Side-chain substitutions in an antibody Fv against a BolA family transcriptional regulator

Target, a BolA family transcriptional regulator: MDAETIRKLIESGLPQARADVRGEDGVHFEATVICEAFRGKGPLARHRMVYASIGDLMGRAVHALQLKTLTPDEE

Starting Fv: VH: EVQLVQSGAEVKKPGSSVKVSCKASGGTAGFYSSSWVRQAPGQGLEWMGAIHHTVDIGNYAQKFQGRVTITADESTSTAYMELSSLRSEDTAVYYCARGPKGEFFIEYWGQGTLVTVSS VL: NFMLTQPHSVSESPGKTVTISCTRSSGSIFEVNVQWYQQRPGSAPTTVIYEDDQRDSGVPDRFSGSIDSSSNSASLTISGLKTEDEADYYCQSLDLDQSERIFGGGTKLTVL

Folding the sequences together gives this model.
């Protein structure tokens, strides 16, 4: 699992989302996710939406995923 | 409306393999996973694995690792589950399941395929 | 894997309310979304609740889902029970560490 795969999953699983995913070591990843659907949701709820977009690949492919979850106007 | 139609019932001998198909109509086969879930007689639901259509990666429950292969053919909107080295304990109804809109949850279920393993 | 524990069976009279629990054995129930499925005798499962508390299309509003962090459980509540609600009900979540979808053991609902 690489950063590009994680980006595809997130952007496919969240409406109109943009994701910037980095993970040079292939084990630890950082993702900044921009999605209007995060509006009105706290950080934990937003993170659960991202986890849902990765689904059951989450633990196999990503041992540590650090998330920054923003609406477009929070950028 | 999405419909999932599975191949017909199978009777198999121990040690053989089975391949069950699941064709989707009326929807997309695109960004989401296609899961396979089985149910032995009188028992609960058991997740076997999935294929993730966007990235074409299979993921399997540890119990089935090495015996199950899940694949998809996007041109025909069909997913497949192949289970090898069959045992009598593999007698079950096998369901395919999909979430059609980028959602990870299961929204649509196939009708089920009975696989009976007996000598 | 963690386990999702459901009562083996529950029963209640038509018109009453029933709650089916789904308790997670380790880690937080709030960590990932919980789904609920209904399986009538002889039929494939159908989806009732997704994302903890969202009803699937066509599901009556007498079905509701909830999460309780203090008991580390999810609940399916069915009010105004009808005989057609007699079915097996399964909760489901995701084991993030093992990358596996986990089903509860199932609950047989009898409407007397």
């Amino acid at each position: 699992m690489d950063a590009e795969t994680i980006r595809k999953l997130i952007e496919s699983g969240l409406p109109q989302a943009r994701a910037d995913v980095r993970g040079e070591d292939g084990v630890h990843f950082e993702a900044t996710v921009i999605c209007e659907a995060f509006r009105g949701k706290g950080p934990l709820a937003r993170h659960r939406m991202v986890y849902a977009s990765i689904g059951d690949l989450m633990g196999r492919a990503v041992h540590a995923l650090q998330l920054k979850t923003l609406t477009p106007d929070e950028e | 409306e999405v419909q999932l139609v599975q191949s017909g019932a199978e009777v198999k001998k121990p040690g053989s393999s089975v391949k069950v198909s699941c064709k989707a109509s009326g929807g997309t086969a695109g960004f989401y996973s296609s899961s396979w879930v089985r149910q032995a007689p009188g028992q609960g639901l058991e997740w076997m694995g999935a294929i993730h259509h966007t990235v074409d990666i299979g993921n399997y429950a540890q119990k089935f690792q090495g015996r199950v292969t899940i694949t998809a053919d996007e041109s025909t909107s069909t997913a497949y589950m192949e289970l090898s080295s069959l045992r009598s304990e593999d007698t079950a109804v096998y369901y395919c399941a999909r979430g059609p809109k980028g959602e990870f949850f299961i929204e649509y279920w196939g009708q089920g395929t009975l696989v009976t393993v007996s000598s | 894997n963690f386990m999702l524990t459901q009562p083996h069976s529950v029963s209640e009279s038509p018109g009453k309310t029933v709650t089916i629990s789904c308790t997670r054995s380790s880690g937080s129930i709030f960590e990932v979304n919980v789904q609920w499925y209904q399986q009538r005798p002889g039929s494939a499962p159908t989806t009732v609740i997704y994302e903890d508390d969202q009803r699937d299309s066509g599901v009556p509003d007498r079905f509701s889902g909830s999460i309780d962090s203090s008991s580390n459980s999810a609940s399916l509540t069915i009010s105004g029970l009808k005989t057609e609600d007699e079915a097996d009900y399964y909760c489901q979540s995701l084991d993030l560490d093992q990358s596996e979808r986990i089903f509860g053991g199932g609950t047989k609902l009898t409407v007397l």

The site spans an N-terminal helix (Thr5, Lys8, Leu9, Ser12) and a mostly helical stretch from Leu44 to Arg60. In the starting model the heavy chain (HC) covers the first helix and Leu57, the light chain (LC) holds Arg48, and both meet Asp56 and Arg60. Binder residues always carry HC or LC, and unprefixed residues are the target's. Numbering is sequential along each chain. Every structure and binding outcome here is computed, and none is measured. Each mutant is made from, and compared with, the best design so far, called the parent.

1. HC Asn59Tyr + LC Phe30Trp + LC Leu94Lys alters three loops. HC Asn59 (CDR-H2) hydrogen-bonds to Arg60 and the Asp56 backbone, LC Phe30 (CDR-L1) lies against Leu44 and Arg48, and LC Leu94 (CDR-L3) covers Gly55 and Asp56. On a first look, the set greatly hurts predicted binding, and the parent stands. The mutant cannot be placed reliably on the target, so contacts offer no explanation.

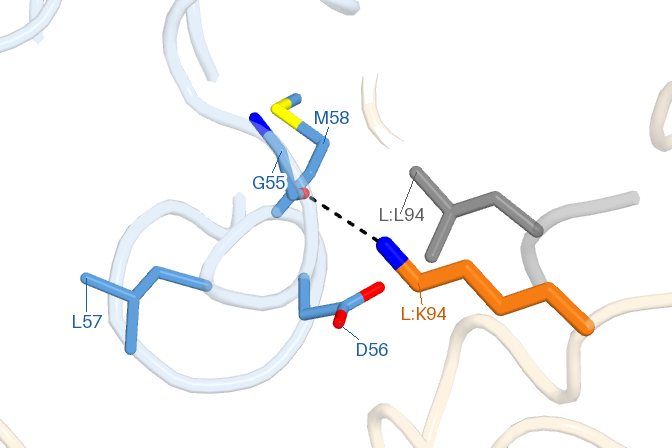
LC Leu94Lys near Gly55 and Asp56, with the old side chain gray, the new one orange and target residues blue. Throughout, dashed lines are the polar contacts of just the one model drawn; the text goes by what most predictions agree on, which may be fewer bonds.

2. HC Gly58Leu + LC Ser99Val replaces two hydrogen-bond partners of Arg60, in CDR-H2 and CDR-L3; the serine also bonds to the Gly59 backbone. Affinity is estimated to be far below the parent's, and the pair is dropped. No trustworthy complex emerges, though leucine may crowd a space suited to glycine, and valine has no hydroxyl to offer.

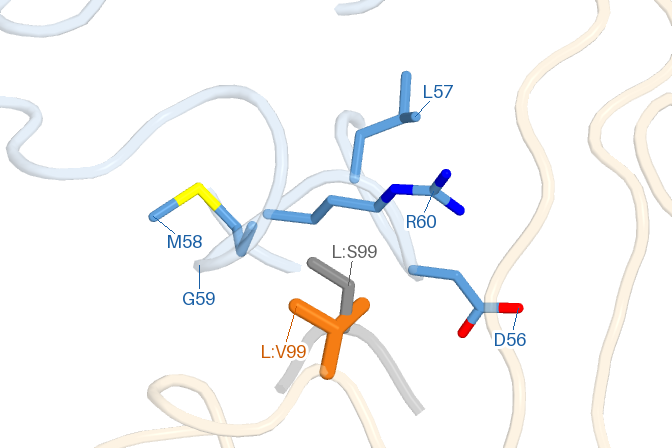
LC Ser99Val beside Asp56, Gly59 and Arg60.

3. In HC Phe31Asn + HC Val55Gln + LC Ser99Tyr, the CDR-H1 phenylalanine has no lasting contact, the CDR-H2 valine rests on Thr5, Lys8 and Leu9, and the serine bonds to the Gly59 and Arg60 backbones. The modelled complex seems far more loosely bound, so the parent stays. Its geometry is uncertain, but a polar amide beside Leu9 is one possible liability.

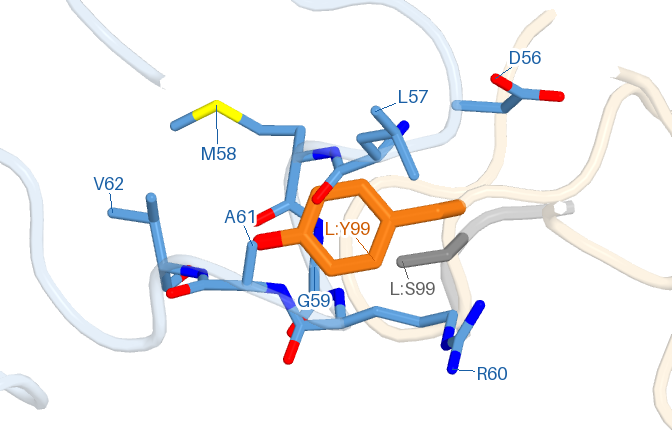
LC Ser99Tyr, overlaid on the parent's pose, near Gly59 and Arg60.

4. HC Ser33Arg + HC Val55Leu changes a CDR-H1 serine with no steady partner and the valine on Thr5, Lys8 and Leu9. One would expect this mutant to bind far more tightly, and it becomes the parent. HC Arg33 reaches Leu57, while HC Leu55 keeps Lys8 and Leu9. Nearby, HC Ile57 gains Thr5 and Leu9, and HC His52 moves its hydrogen bond from Asp56 to Ser12. The longer side chains probably improve packing around the two target leucines, although their shares cannot be separated.

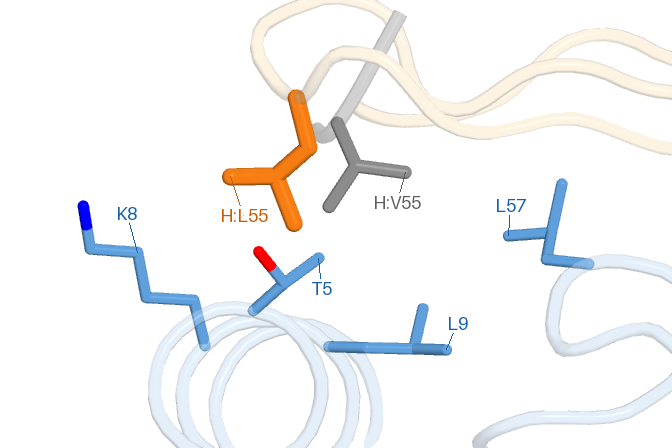
HC Val55Leu among Thr5, Lys8, Leu9 and Leu57.

5. HC His52Glu + LC Ser99Met replaces the CDR-H2 histidine, which bonds to Ser12 and touches Leu57, and the serine bonded to the Gly59 backbone. At a glance, the pair hurts predicted binding and is not kept. HC Glu52 lies against Leu9 and Leu57, and LC Met99 against Gly55, Gly59 and Val62. Both hydrogen bonds vanish, and a carboxylate between leucines is probably costly to desolvate.

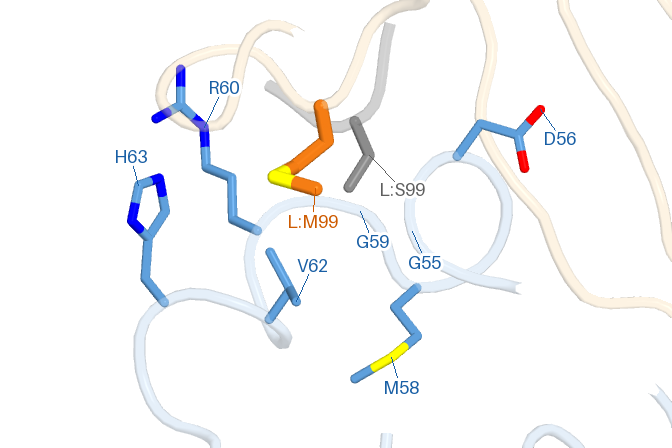
LC Ser99Met with Gly55, Gly59 and Val62.

6. HC Ile57Phe + LC Asn33Tyr + LC Asp52Arg affects both ends of the site. The CDR-H2 isoleucine touches Met1, Thr5 and Leu9, while the CDR-L1 asparagine hydrogen-bonds to Arg48 and the CDR-L2 aspartate forms a salt bridge with it. Estimated affinity is much lower than that of the parent, which is retained. No dependable pose is found, but repulsion between LC Arg52 and Arg48 is a plausible contributor.

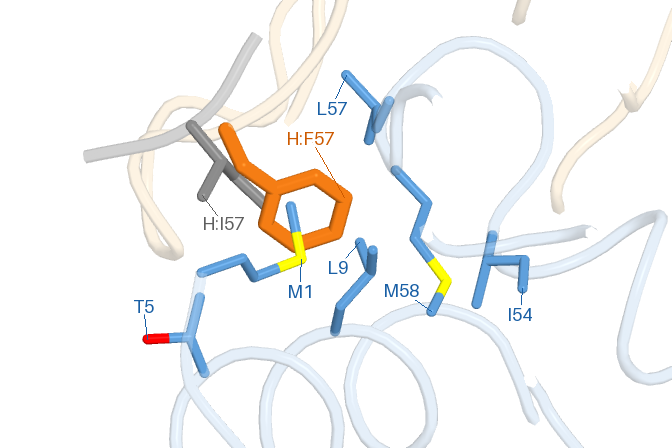
HC Ile57Phe, overlaid on the parent's pose, near Met1, Thr5 and Leu9.

7. HC Tyr32Pro + LC Asn33Pro replaces a CDR-H1 ring resting on Ser12 and the amide bonded to Arg48. The predicted complex seems about as tightly bound, and the parent is unchanged. HC Pro32 only grazes Ser12, and HC His52 leaves Leu57. LC Pro33 gives up the hydrogen bond but fits against Arg48 and Ala52, so new nonpolar contact may offset the losses.

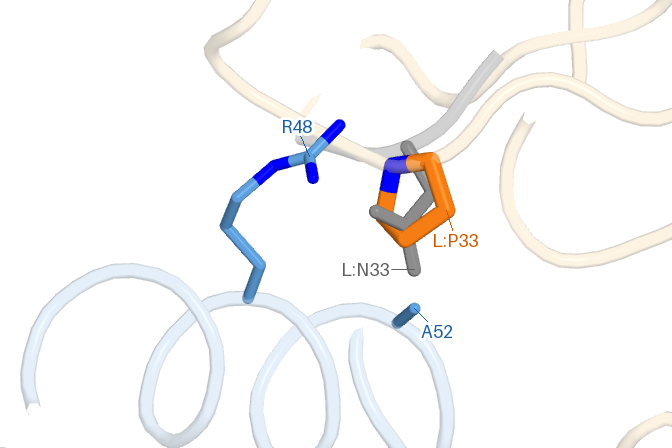
LC Asn33Pro beside Arg48 and Ala52.

8. In HC Arg33Met + HC Ala50His + HC Gly102His, the arginine lies on Leu57, the CDR-H2 alanine brushes Asp56 and Leu57, and the CDR-H3 glycine shares a backbone hydrogen bond with Ser12. One would expect weaker binding than the parent's, and the set is discarded. HC His50 and HC His102 add bonds to the Asp56 and Glu11 backbones respectively, but HC Met33 finds no stable partner, HC Tyr32 leaves Ser12, and LC Val32 loses its backbone bond to Arg48. The new bonds apparently fail to repay these losses.

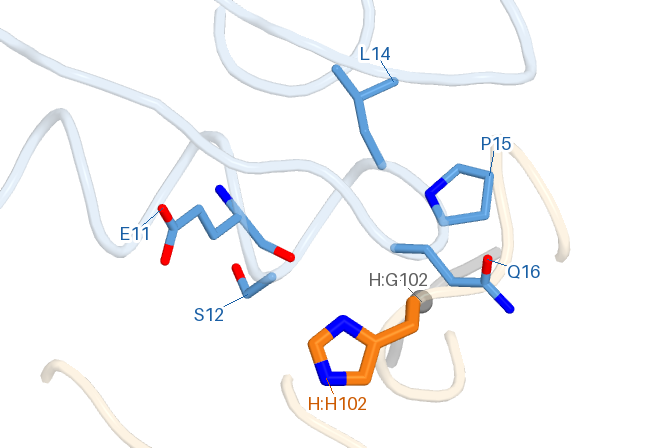
HC Gly102His near Glu11 and Ser12.

9. HC Ile51Trp + LC Leu94Thr enlarges a CDR-H2 residue that scarcely reaches Leu57 and shortens the leucine over Gly55 and Asp56. In brief, predicted binding suffers greatly, and the parent remains. Neither new residue keeps hold of the target; HC Arg33 also loses Leu57, and HC Ile57 loses Thr5 and Leu9. Tryptophan may displace its loop, while threonine may be too short to reach.

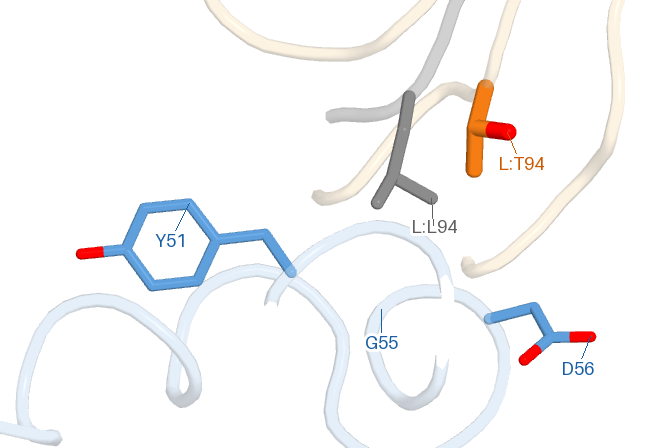
LC Leu94Thr with Tyr51, Gly55 and Asp56.

10. HC Phe104Tyr + LC Asn33Asp adds a hydroxyl to the CDR-H3 ring on Leu14, Pro15, Ala37 and Met49, and a charge to a hydrogen-bond partner of Arg48. Affinity is estimated to be lower than the parent's, so neither is adopted. HC Tyr104 keeps Leu14 but shifts to Ala52 and Ser53, and HC Gly102 loses its bond to Ser12. LC Asp33 hardly meets Arg48, suggesting that an opposite charge helps little without suitable geometry.

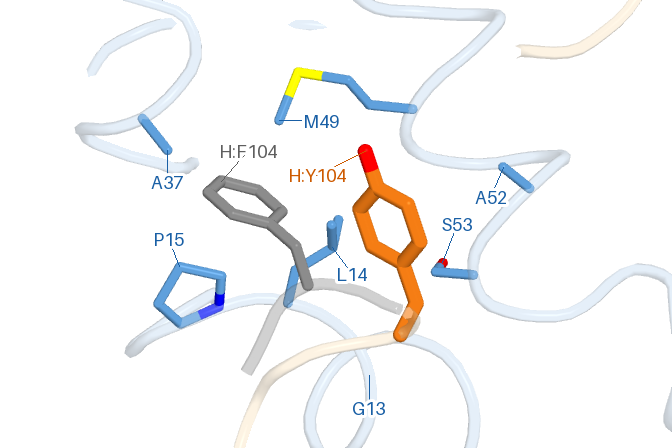
HC Phe104Tyr among Leu14, Pro15, Met49, Ala52 and Ser53.

11. HC Ile57Val + LC Asp97Ser trims the isoleucine on Met1, Thr5 and Leu9 and neutralizes a CDR-L3 residue at the fringe of Arg60 and His63. The modelled complex seems more tightly bound, and this mutant becomes the parent. HC Val57 retains only Met1, but HC Leu55 takes up Thr5. The LC Ser97 backbone bonds to His63, and HC Tyr32 and HC Arg33 bond to the Ser53 backbone. Smaller side chains may let the neighbouring loops settle.

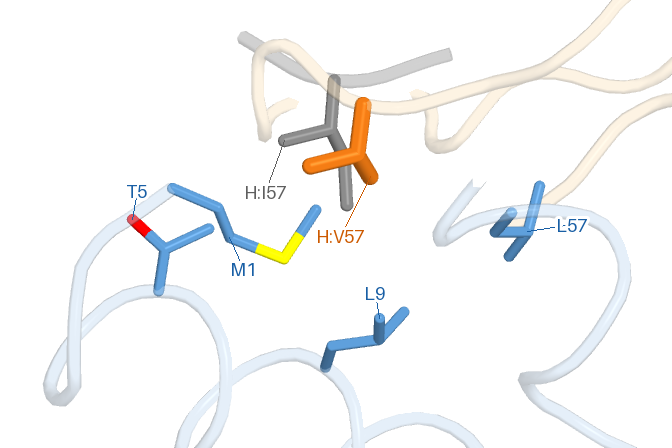
HC Ile57Val near Met1, Thr5 and Leu9.

12. In HC Arg33Lys + HC Leu55Phe, the arginine pairs with Asp56, bonds to the Ser53 backbone and touches Leu57, while the leucine spans Thr5, Lys8 and Leu9. One would expect the mutant to bind more weakly, and the parent is kept. HC Lys33 reproduces the arginine's contacts, whereas HC Phe55 keeps only Lys8, and HC Tyr32 loses Ser12, Gly13 and Ser53. The rigid ring is the likelier cause, though it is not tested alone.

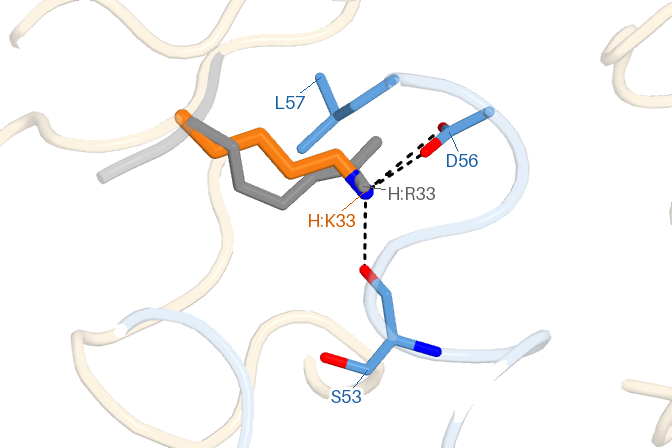
HC Arg33Lys with Ser53, Asp56 and Leu57.

13. HC Tyr32Leu + HC Leu55Ser + HC Val57Tyr changes the tyrosine on Ser12, Gly13 and Ser53, the leucine on the first helix and the valine on Met1. Affinity is estimated to fall far below the parent's, and the set is rejected. HC Tyr57 reaches Met1, Thr5 and Leu57, but HC Leu32 keeps only Ser12 and HC Ser55 merely skims Thr5. Losing nonpolar cover over Lys8 and Leu9 probably contributes.

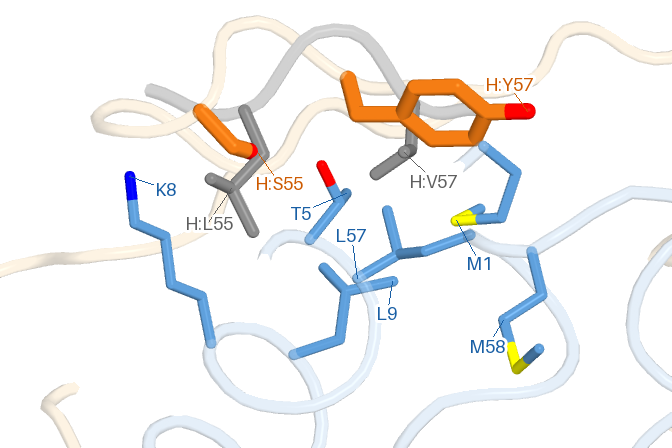
HC Val57Tyr and HC Leu55Ser near Met1, Thr5, Lys8, Leu9 and Leu57.

14. HC Leu55Phe + LC Leu96Trp puts aromatic rings in place of the leucine on Thr5, Lys8 and Leu9 and a CDR-L3 leucine on Tyr51. On a quick reading, the pair sharply hurts predicted binding and is left behind. LC Trp96 adds Ile54 and Met58, and HC Phe55 trades Thr5 for Ser12. HC Tyr32 loses the same contacts as in mutant 12, strengthening the inference that HC Phe55 dislodges it.

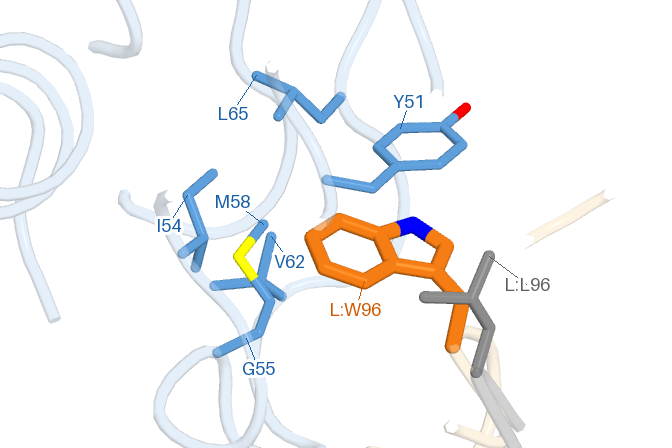
LC Leu96Trp among Tyr51, Ile54 and Met58.

15. HC Tyr32Pro + HC Gly58Ala + HC Glu103Pro replaces the tyrosine on Ser12, Gly13 and Ser53, a glycine bonded backbone to backbone with Leu57, and a CDR-H3 glutamate bonded likewise with Leu14. The computed complex seems more loosely bound, so the parent stands. HC Pro32 just brushes Ser12, HC Ala58 disengages, and HC Pro103 rests on Pro15. Both backbone bonds disappear, perhaps because proline lacks an amide hydrogen and alanine disfavors conformations open to glycine.

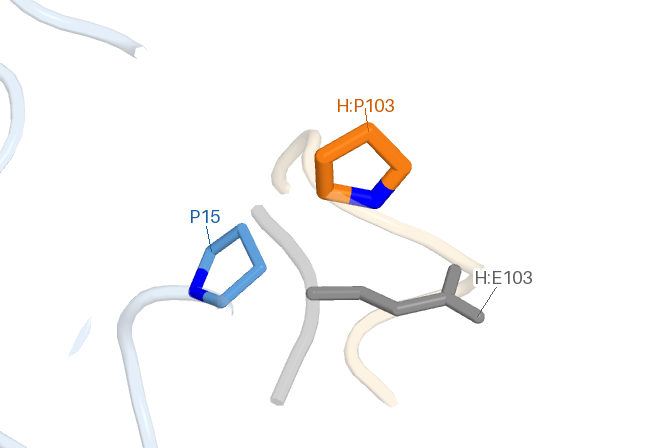
HC Glu103Pro beside Pro15.

16. HC Phe104Ala + LC Val32Ser + LC Asn33Pro removes the ring on Pro15, Ala37 and Met49 and changes two CDR-L1 residues hydrogen-bonded to Arg48. One would expect tighter binding than the parent's, and all three are carried forward. HC Ala104 nestles against Gly13 and Ser53, forming a backbone bond with Gly13. LC Ser32 preserves the backbone bond to Arg48, and LC Pro33 meets Arg48 and Ala52, as in mutant 7. A closer approach by CDR-H3 may outweigh the Ser53 bonds lost by HC Tyr32 and HC Arg33, but no single substitution can be credited.

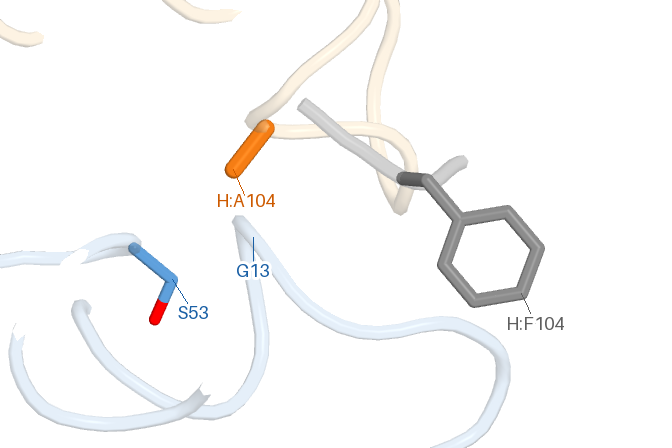
HC Phe104Ala near Gly13 and Ser53, with the previous binder overlaid on the new pose.

The best design overall is mutant 16, predicted to bind far better than the starting Fv. It carries HC Ser33Arg + HC Val55Leu + HC Ile57Val + HC Phe104Ala + LC Val32Ser + LC Asn33Pro + LC Asp97Ser.

Final Fv: VH: EVQLVQSGAEVKKPGSSVKVSCKASGGTAGFYRSSWVRQAPGQGLEWMGAIHHTLDVGNYAQKFQGRVTITADESTSTAYMELSSLRSEDTAVYYCARGPKGEAFIEYWGQGTLVTVSS VL: NFMLTQPHSVSESPGKTVTISCTRSSGSIFESPVQWYQQRPGSAPTTVIYEDDQRDSGVPDRFSGSIDSSSNSASLTISGLKTEDEADYYCQSLDLSQSERIFGGGTKLTVL

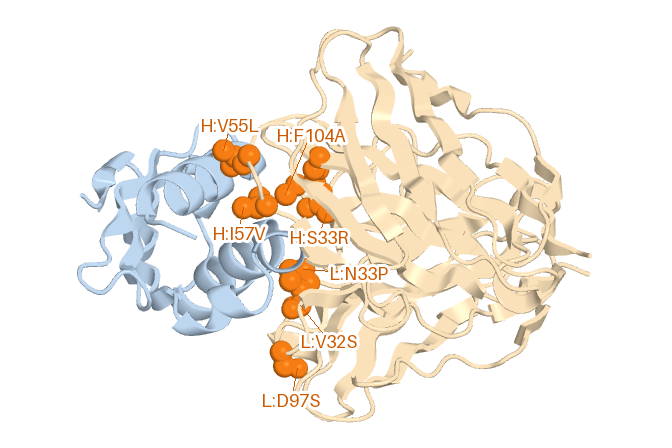
The final complex, with the target pale blue, the binder pale orange and side chains that differ from the start as orange spheres.

The predictions favor moderate aliphatic side chains along the target's N-terminal region: HC Leu55 on Lys8 and Leu9, and HC Val57 on Met1, with HC Tyr32 and HC His52 meeting Ser12. They favor well-placed countercharges, with HC Arg33 and LC Arg101 on Asp56 and LC Asp52 on Arg48. Nonpolar groups flank these salt bridges: HC Trp47 and LC Leu94 at Asp56, and LC Phe30 and LC Pro33 at Arg48. Small residues suit the places where backbone hydrogen bonds form, namely HC Gly58, HC Gly102, HC Ala104, LC Ser97 and LC Ser99.

The predictions disfavor aromatic or polar residues at HC 55, an acid at HC 52, a positive charge at LC 52, polar replacements for LC Leu94 and bulkier ones for HC Gly58 or LC Ser99. Because every substitution comes with others, each preference is an inference. Across the series, added contacts often bring no predicted gain when established ones nearby are lost.